The target is a thioredoxin from a Thermoplasmata archaeon, one of a family of small thiol reductases.

Target sequence: MPKPVPGTVVIVNDENFDQEVIRSEIPVVVDFYADWCAPCRATEALMRELSEHWVGRVKFAKVIVDESSAVTQSYGIHSIPAYLFLDQGKEKGREIGPVEPGEFRTILKKYFEFA

Its site combines exposed nonpolar side chains with charged ones, and the binder is an antibody Fv.

Starting design: VH: QVQLPESGPRLVKPSETLSLTCSVSGESISNVNFDWTWIRQHPGKGLEWIGNIYYNGTTHYSPSLKTRLTISIDTSKNQFYLRLNSATAADTAVYYCARESSIKDSSTYRGIIDWVWGQGTTVTVSS VL: DIVMTQSPLSLPVTPGEPASISCRSSQSPLYSYSKPKVDWYLQKPGQSPQLLIYLTSNRASGVPDRFSGSGSGTYFTLKISRVEAEDVGVYYCMQITPDSFTFGQGTKVEIK

A model of the two together, with the target as the first chain:
Amino acid sequence: MPKPVPGTVVIVNDENFDQEVIRSEIPVVVDFYADWCAPCRATEALMRELSEHWVGRVKFAKVIVDESSAVTQSYGIHSIPAYLFLDQGKEKGREIGPVEPGEFRTILKKYFEFA
Amino acid sequence: QVQLPESGPRLVKPSETLSLTCSVSGESISNVNFDWTWIRQHPGKGLEWIGNIYYNGTTHYSPSLKTRLTISIDTSKNQFYLRLNSATAADTAVYYCARESSIKDSSTYRGIIDWVWGQGTTVTVSS
Amino acid sequence: DIVMTQSPLSLPVTPGEPASISCRSSQSPLYSYSKPKVDWYLQKPGQSPQLLIYLTSNRASGVPDRFSGSGSGTYFTLKISRVEAEDVGVYYCMQITPDSFTFGQGTKVEIK
Repeated sequence: MPKPVPGTVVIVNDENFDQEVIRSEIPVVVDFYADWCAPCRATEALMRELSEHWVGRVKFAKVIVDESSAVTQSYGIHSIPAYLFLDQGKEKGREIGPVEPGEFRTILKKYFEFA
Repeated sequence: QVQLPESGPRLVKPSETLSLTCSVSGESISNVNFDWTWIRQHPGKGLEWIGNIYYNGTTHYSPSLKTRLTISIDTSKNQFYLRLNSATAADTAVYYCARESSIKDSSTYRGIIDWVWGQGTTVTVSS
Repeated sequence: DIVMTQSPLSLPVTPGEPASISCRSSQSPLYSYSKPKVDWYLQKPGQSPQLLIYLTSNRASGVPDRFSGSGSGTYFTLKISRVEAEDVGVYYCMQITPDSFTFGQGTKVEIK
């Protein structure tokens, strides 16, 4: 059986982005994704695993660009995968293109100042 | 021009391993935007996706074949491979390698999908 | 596992008349992050498959505008507004999910 979408990944769209991302009490990684995007598919399982590893400390939100053009446009996302790093509703940084697993913890510390 | 010739033994005995090579020319197998795919077609039947591999070595396998299936990539030879262990007569088919590519349309947030297919090679599993 | 079910499996046609092929996905929402989308392929006799429609409704480069795709939910349709003799072959729908590609059984289109 294929695995379902992990319970720690929140699917966000133009309607719930404010609630789930902007108003989040913990830092948020926003993952701009589409099923047609080969590099997005190549790293999908890894992003799910990271969301489980960081549960409670970092919220992983996924925007499906085909279904959420307003959010995608408002952040100027022109290439996917893309990752925004937000804290208290403010963008701390972004990474465009696939991110290797070994780099992700360093990237989180860069933007979110973890101990 | 991009070409994807398949090669390997055309006759395989039952219980042996079916092994195929896809040799890629005209583009790099290391391109992050490409999905390197095996598809087969049984005699008189439709297309069946077998599995794929990406630039980073990540694979996905058809659930019905997963326990017998290995797909691998060799970037130095610009090739990717299919191994299907414990072959049976049910594995007799035309085997295609293919490359799926998605290119983001800069004016929209939808992809443009393109495919390049190999010519196909017939593999028969028989005693 | 996702199953793509095509109908009809055989479609005899008269040139100049419309034709329609349907495809239904068994996809649970739990297998994908997004609403299902389907690609359509034509395999002409003796050839490798060629892409006609991608992501439900977009015509691939060089595909005549008599081909159109539509759908919503799990039900998808390929239409040929005026069939031509060159349109014979087997038509497949296919769905991409994060970890698999799934083809329908195929619809053989042939001239009556």

Target Trp36, Ala38, Pro39 and Ala42 offer nonpolar surface, while Asp35, Arg41 and Glu44 supply charge. Numbering is sequential along each chain, and binder residues are marked VH or VL. Every structure, gain, loss and neutral effect described here is a computational estimate, not a measurement.

## VH positions 54 and 58

In the presence of VH tyrosine 54 to phenylalanine and VH threonine 58 to aspartate, predicted binding appears greatly diminished. In the parent, meaning the best design so far, VH Tyr54 lies against target Ala38, Arg41 and Ala42 and hydrogen-bonds to the arginine, while VH Thr58 bonds to the Ala42 backbone. The variant, with hydroxyls removed and a charge added, cannot be placed reliably, and neither mutation can be singled out.

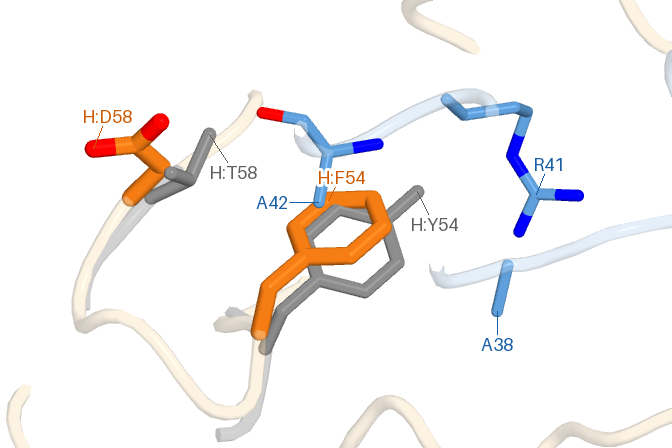
VH tyrosine 54 to phenylalanine and threonine 58 to aspartate, with old side chains gray, new ones orange, and target Ala38, Arg41 and Ala42 blue. These views use one predicted model apiece and draw its polar contacts as dashes; the text counts only contacts that most of the models share.

## VH position 56 and VL position 101

Mutating VH asparagine 56 to lysine and VL phenylalanine 101 to leucine makes computed binding much weaker. VH Asn56 only grazes target Ala42 and Thr43, whereas VL Phe101 rests against Arg41. Aromatic rings suit arginine, so losing one may matter, but the paired mutations and an uncertain complex leave the cause open.

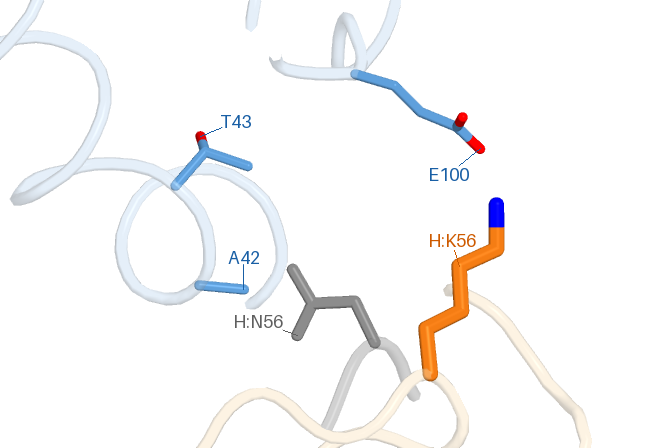
VH asparagine 56 to lysine, overlaid on the parent's pose near target Ala42 and Thr43.

## VL position 96

Under the VL isoleucine 96 to tyrosine variant, interaction is predicted to be disfavoured. Isoleucine contacts target Arg41, but tyrosine meets target Asp35 instead and the binder shifts, perhaps to accommodate the ring. VL Tyr33 and Ser34 gain hydrogen bonds, while VH Thr58 and Lys104 lose theirs to the target backbone.

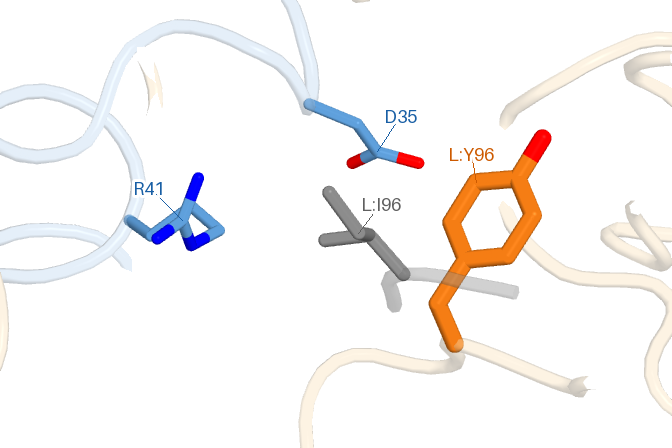
VL isoleucine 96 to tyrosine beside target Asp35 and Arg41.

## VH position 35

The short version for VH aspartate 35 to glutamate: worse binding is expected. The aspartate forms a salt bridge with target Arg41, whereas glutamate only brushes Arg41 and Ala38. Since the charge is conserved, the extra methylene seems to fit poorly.

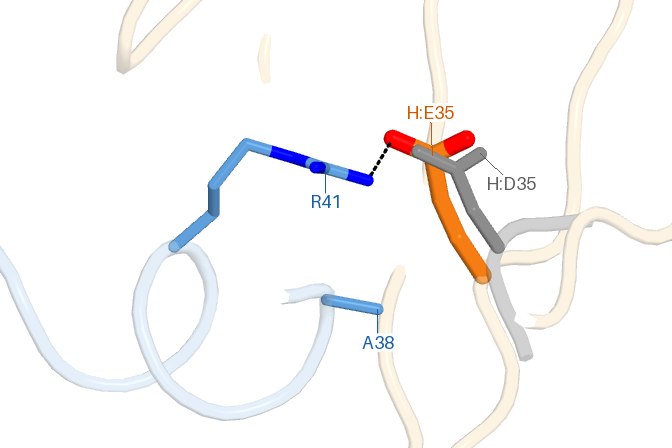
VH aspartate 35 to glutamate beside target Ala38 and Arg41.

## VH position 55

VH tyrosine 55 to glutamate versus the parent: a large predicted advantage to the parent. The tyrosine makes only glancing contact with target Ala42, Thr43 and Pro98, yet the variant has no dependable binding geometry. A carboxylate may be unwelcome beside these uncharged residues, although such light contacts do not explain the size of the loss.

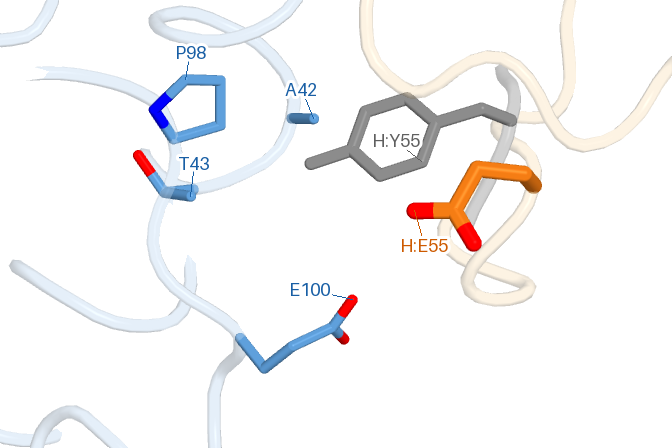
VH tyrosine 55 to glutamate near target Ala42, Thr43, Pro98 and Glu100.

## VH position 54

Modelling suggests that VH tyrosine 54 to tryptophan greatly loosens binding. The parent's phenol fits against target Ala38, Arg41 and Ala42, but no convincing complex emerges with the larger indole. Aromatic character alone is apparently insufficient here.

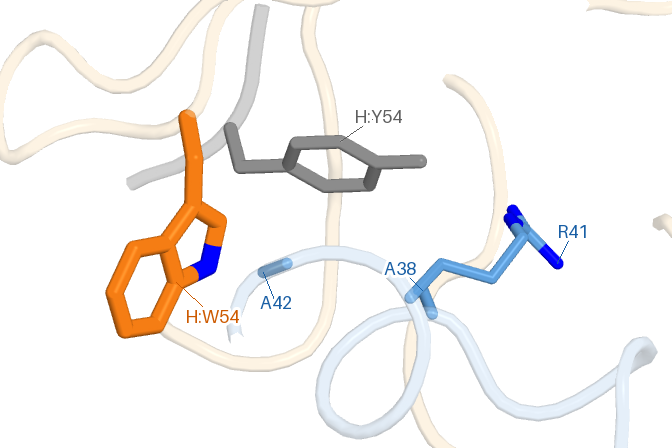
VH tyrosine 54 to tryptophan, overlaid on the parent's pose with target Ala38, Arg41 and Ala42.

## VH positions 54 and 56

With VH tyrosine 54 to arginine and VH asparagine 56 to histidine, computed binding appears sharply diminished. The mutations replace a ring lying against target Arg41 and an amide at the fringe of Ala42 and Thr43. Repulsion between the arginines is plausible, but the variant's placement is uncertain and the histidine may contribute.

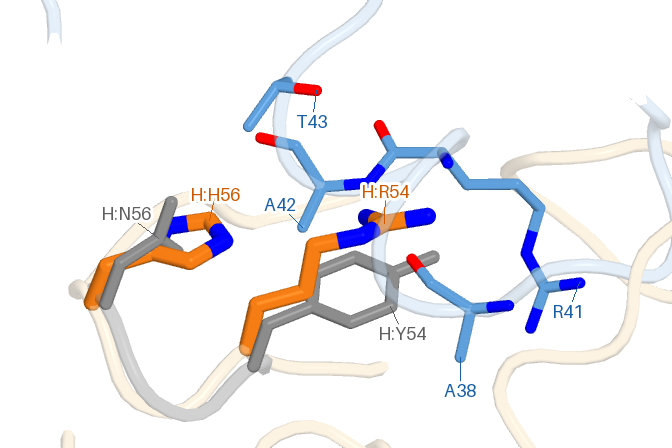
VH tyrosine 54 to arginine and asparagine 56 to histidine, overlaid on the parent's pose with target Ala38, Arg41, Ala42 and Thr43.

## VH position 60 and VL position 96

Mutating VH histidine 60 to aspartate and VL isoleucine 96 to glutamate makes predicted binding far weaker. Both original residues touch target Arg41, the histidine only lightly, yet neither new acid pairs with it. VH Asp60 has no persistent contact, and VL Glu96 sits close to target Asp35. That meeting of like charges may contribute, as may the hydrogen bonds lost by VH Ser102 and VL Ser32.

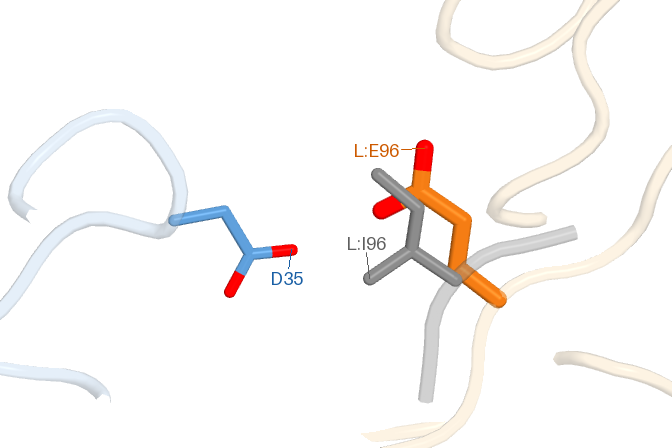
VL isoleucine 96 to glutamate near target Asp35, with the parent overlaid on the variant's pose.

## VH position 110

Under the VH arginine 110 to phenylalanine variant, interaction is expected to be strongly disfavoured. The arginine merely skims target Trp36 and Asp66, and the variant cannot be positioned with confidence. Contacts do not explain the loss; the arginine may support its loop or complement the nearby acid.

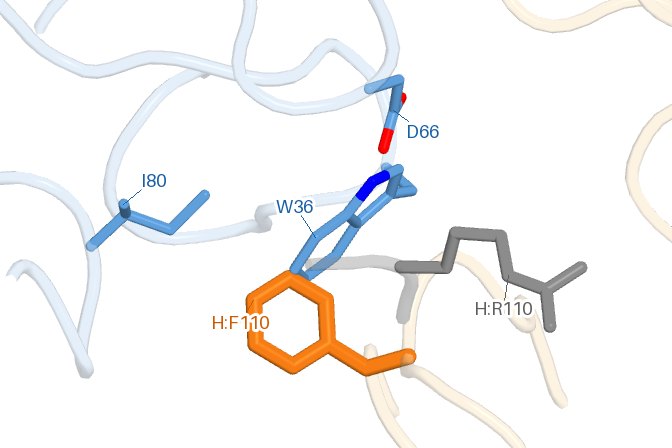
VH arginine 110 to phenylalanine, overlaid on the parent's pose near target Trp36, Asp66 and Ile80.

## VH position 58

In short, for VH threonine 58 to valine, better binding is predicted. Threonine hydrogen-bonds to the backbone of target Ala42, whereas valine, similar in shape, touches that residue lightly. A nonpolar group may suit the alanine and cost less to desolvate, though the contacts show no clear gain. This variant becomes the parent.

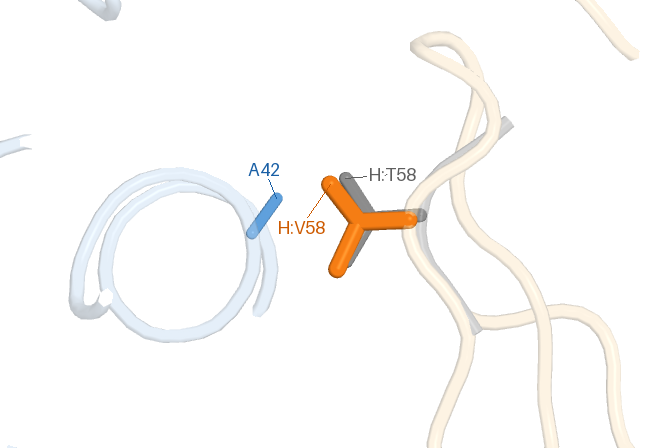
VH threonine 58 to valine beside target Ala42.

## VH position 35 in the new parent

VH aspartate 35 to glutamate versus the valine-bearing parent: the computed advantage lies heavily with the parent. This time glutamate keeps the salt bridge to target Arg41, while VL Ser32 loses its hydrogen bond to target Asp35. Glutamate thus fares worse with or without the bridge, suggesting that side-chain length matters beyond charge pairing.

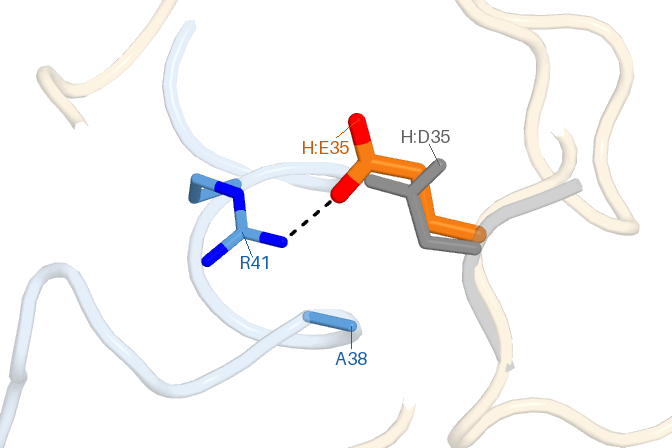
VH aspartate 35 to glutamate with target Ala38 and Arg41.

## VH position 103

The modelled complex suggests that VH isoleucine 103 to valine leaves binding essentially unchanged. Isoleucine has no lasting target contact and valine scarcely reaches target Trp36, so little seems to depend on the missing carbon. The parent is retained.

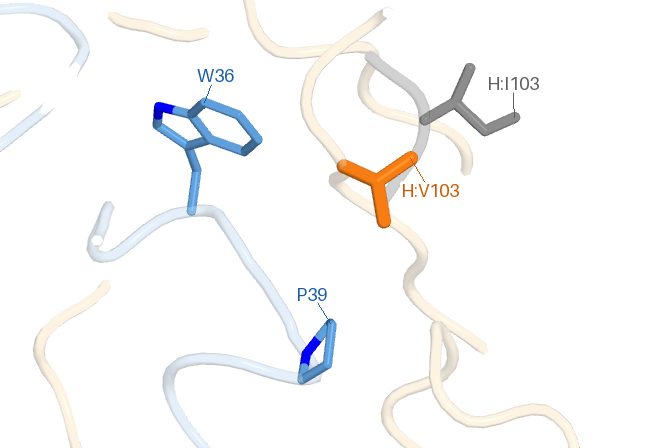
VH isoleucine 103 to valine near target Trp36 and Pro39.

## VL position 33

In the presence of VL tyrosine 33 to glutamate, predicted binding appears diminished. The ring spans target Ile11, Tyr33, Glu44, Lys62 and Ile64, and the residue hydrogen-bonds to Glu44. Glutamate keeps the Ile11 contact and forms a salt bridge with Lys62, but brings its charge close to Glu44. The new ion pair apparently cannot offset the repulsion and lost packing.

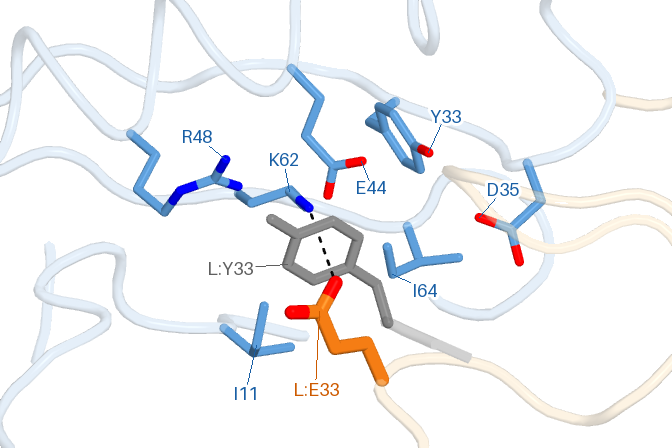
VL tyrosine 33 to glutamate among target Ile11, Tyr33, Glu44, Lys62 and Ile64.

## VH positions 56 and 100

Mutating VH asparagine 56 to leucine and VH glutamate 100 to tyrosine makes computed binding stronger. In this parent, VH Asn56 hydrogen-bonds to the backbone of target Ala42 and VH Glu100 forms a salt bridge with Arg41. Both interactions disappear. The leucine finds no steady partner, but the tyrosine lies against target Trp36 and hydrogen-bonds to its backbone.

VH Tyr54 also trades target Arg41 for Pro39, while VH Asp35 and Val58 settle against target Ala38 and Ala42, respectively. Added packing plausibly outweighs the lost polar bonds, although neither mutation is tested alone. Both are carried forward.

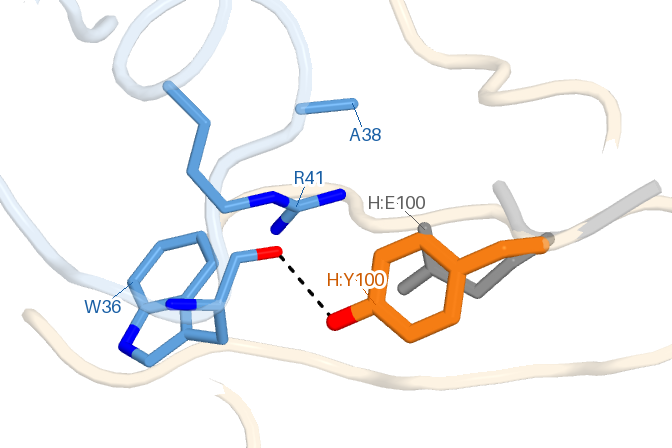
VH glutamate 100 to tyrosine with target Trp36, Ala38 and Arg41.

## VH position 102

Under the VH serine 102 to tryptophan variant, interaction is predicted to be heavily disfavoured. Serine touches target Trp36 and hydrogen-bonds to the backbones of Trp36 and Ala38. Tryptophan keeps the packing but neither bond, and VH Lys104 loses contact with Trp36. A small hydroxyl-bearing residue probably fits this stretch of backbone better than an indole.

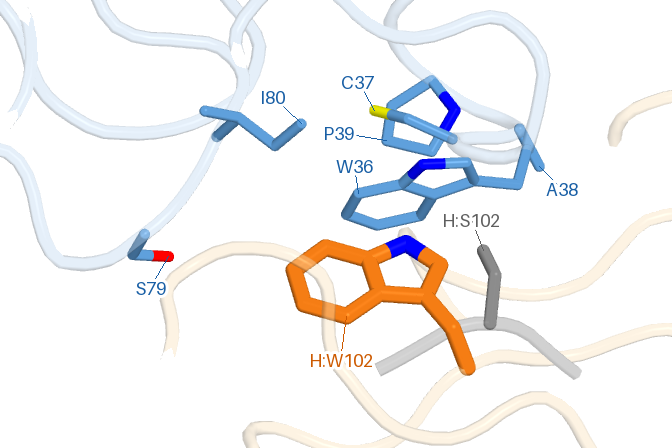
VH serine 102 to tryptophan near target Trp36, Cys37, Ala38 and Pro39.

## VH position 54 and VL position 31

The short version for VH tyrosine 54 to lysine with VL tyrosine 31 to phenylalanine: much worse binding is expected. VH Tyr54 now covers target Ala38, Pro39 and Ala42, while VL Tyr31 only grazes Lys3. The variant yields no trustworthy complex. Lysine seems ill suited to that nonpolar patch, but the two effects cannot be separated.

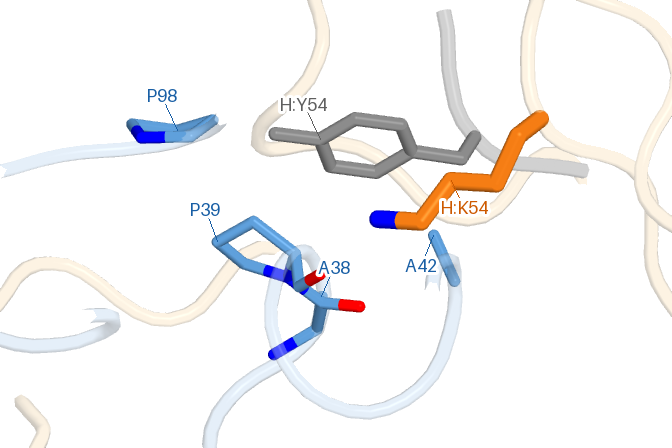
VH tyrosine 54 to lysine near target Ala38, Pro39, Ala42 and Pro98.

## What the target wants

The best design carries VH threonine 58 to valine, VH asparagine 56 to leucine and VH glutamate 100 to tyrosine. It is predicted to bind far better than the starting design, with a confidently modelled interface.

Final design: VH: QVQLPESGPRLVKPSETLSLTCSVSGESISNVNFDWTWIRQHPGKGLEWIGNIYYLGVTHYSPSLKTRLTISIDTSKNQFYLRLNSATAADTAVYYCARYSSIKDSSTYRGIIDWVWGQGTTVTVSS VL: DIVMTQSPLSLPVTPGEPASISCRSSQSPLYSYSKPKVDWYLQKPGQSPQLLIYLTSNRASGVPDRFSGSGSGTYFTLKISRVEAEDVGVYYCMQITPDSFTFGQGTKVEIK

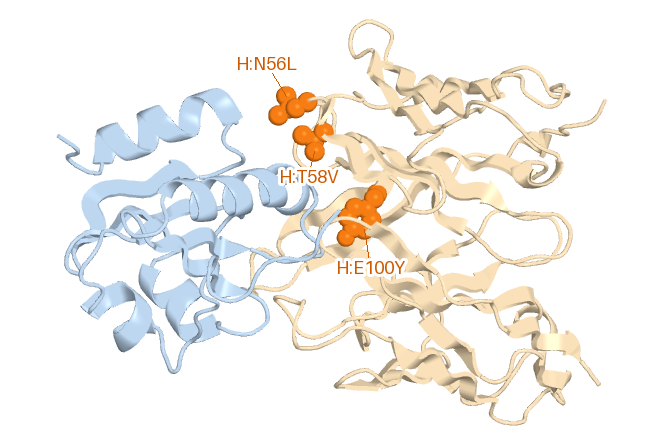
The final complex, with the target pale blue, the binder pale orange and the mutated side chains as orange spheres.

The predictions favour a binder that surrounds target Trp36 and hydrogen-bonds to the backbone there, with tyrosine at VH 100 and a small serine at VH 102. Over target Ala38, Pro39 and Ala42, they favour tyrosine at VH 54 and valine at VH 58. Target Arg41 is best served by a short acid, VH Asp35, with packing from VH His60, VL Ile96 and VL Phe101. VL Tyr33 supplies a broad ring and a hydrogen bond to the patch around target Ile11, Glu44 and Lys62.

The predictions disfavour acids close to target Asp35 or Glu44, larger side chains at VH 35, VH 54, VH 102 and VL 96, and the tested replacements of VH Tyr55 and Arg110, despite their light contacts. Overall, they favour close fit and uncharged packing over additional salt bridges.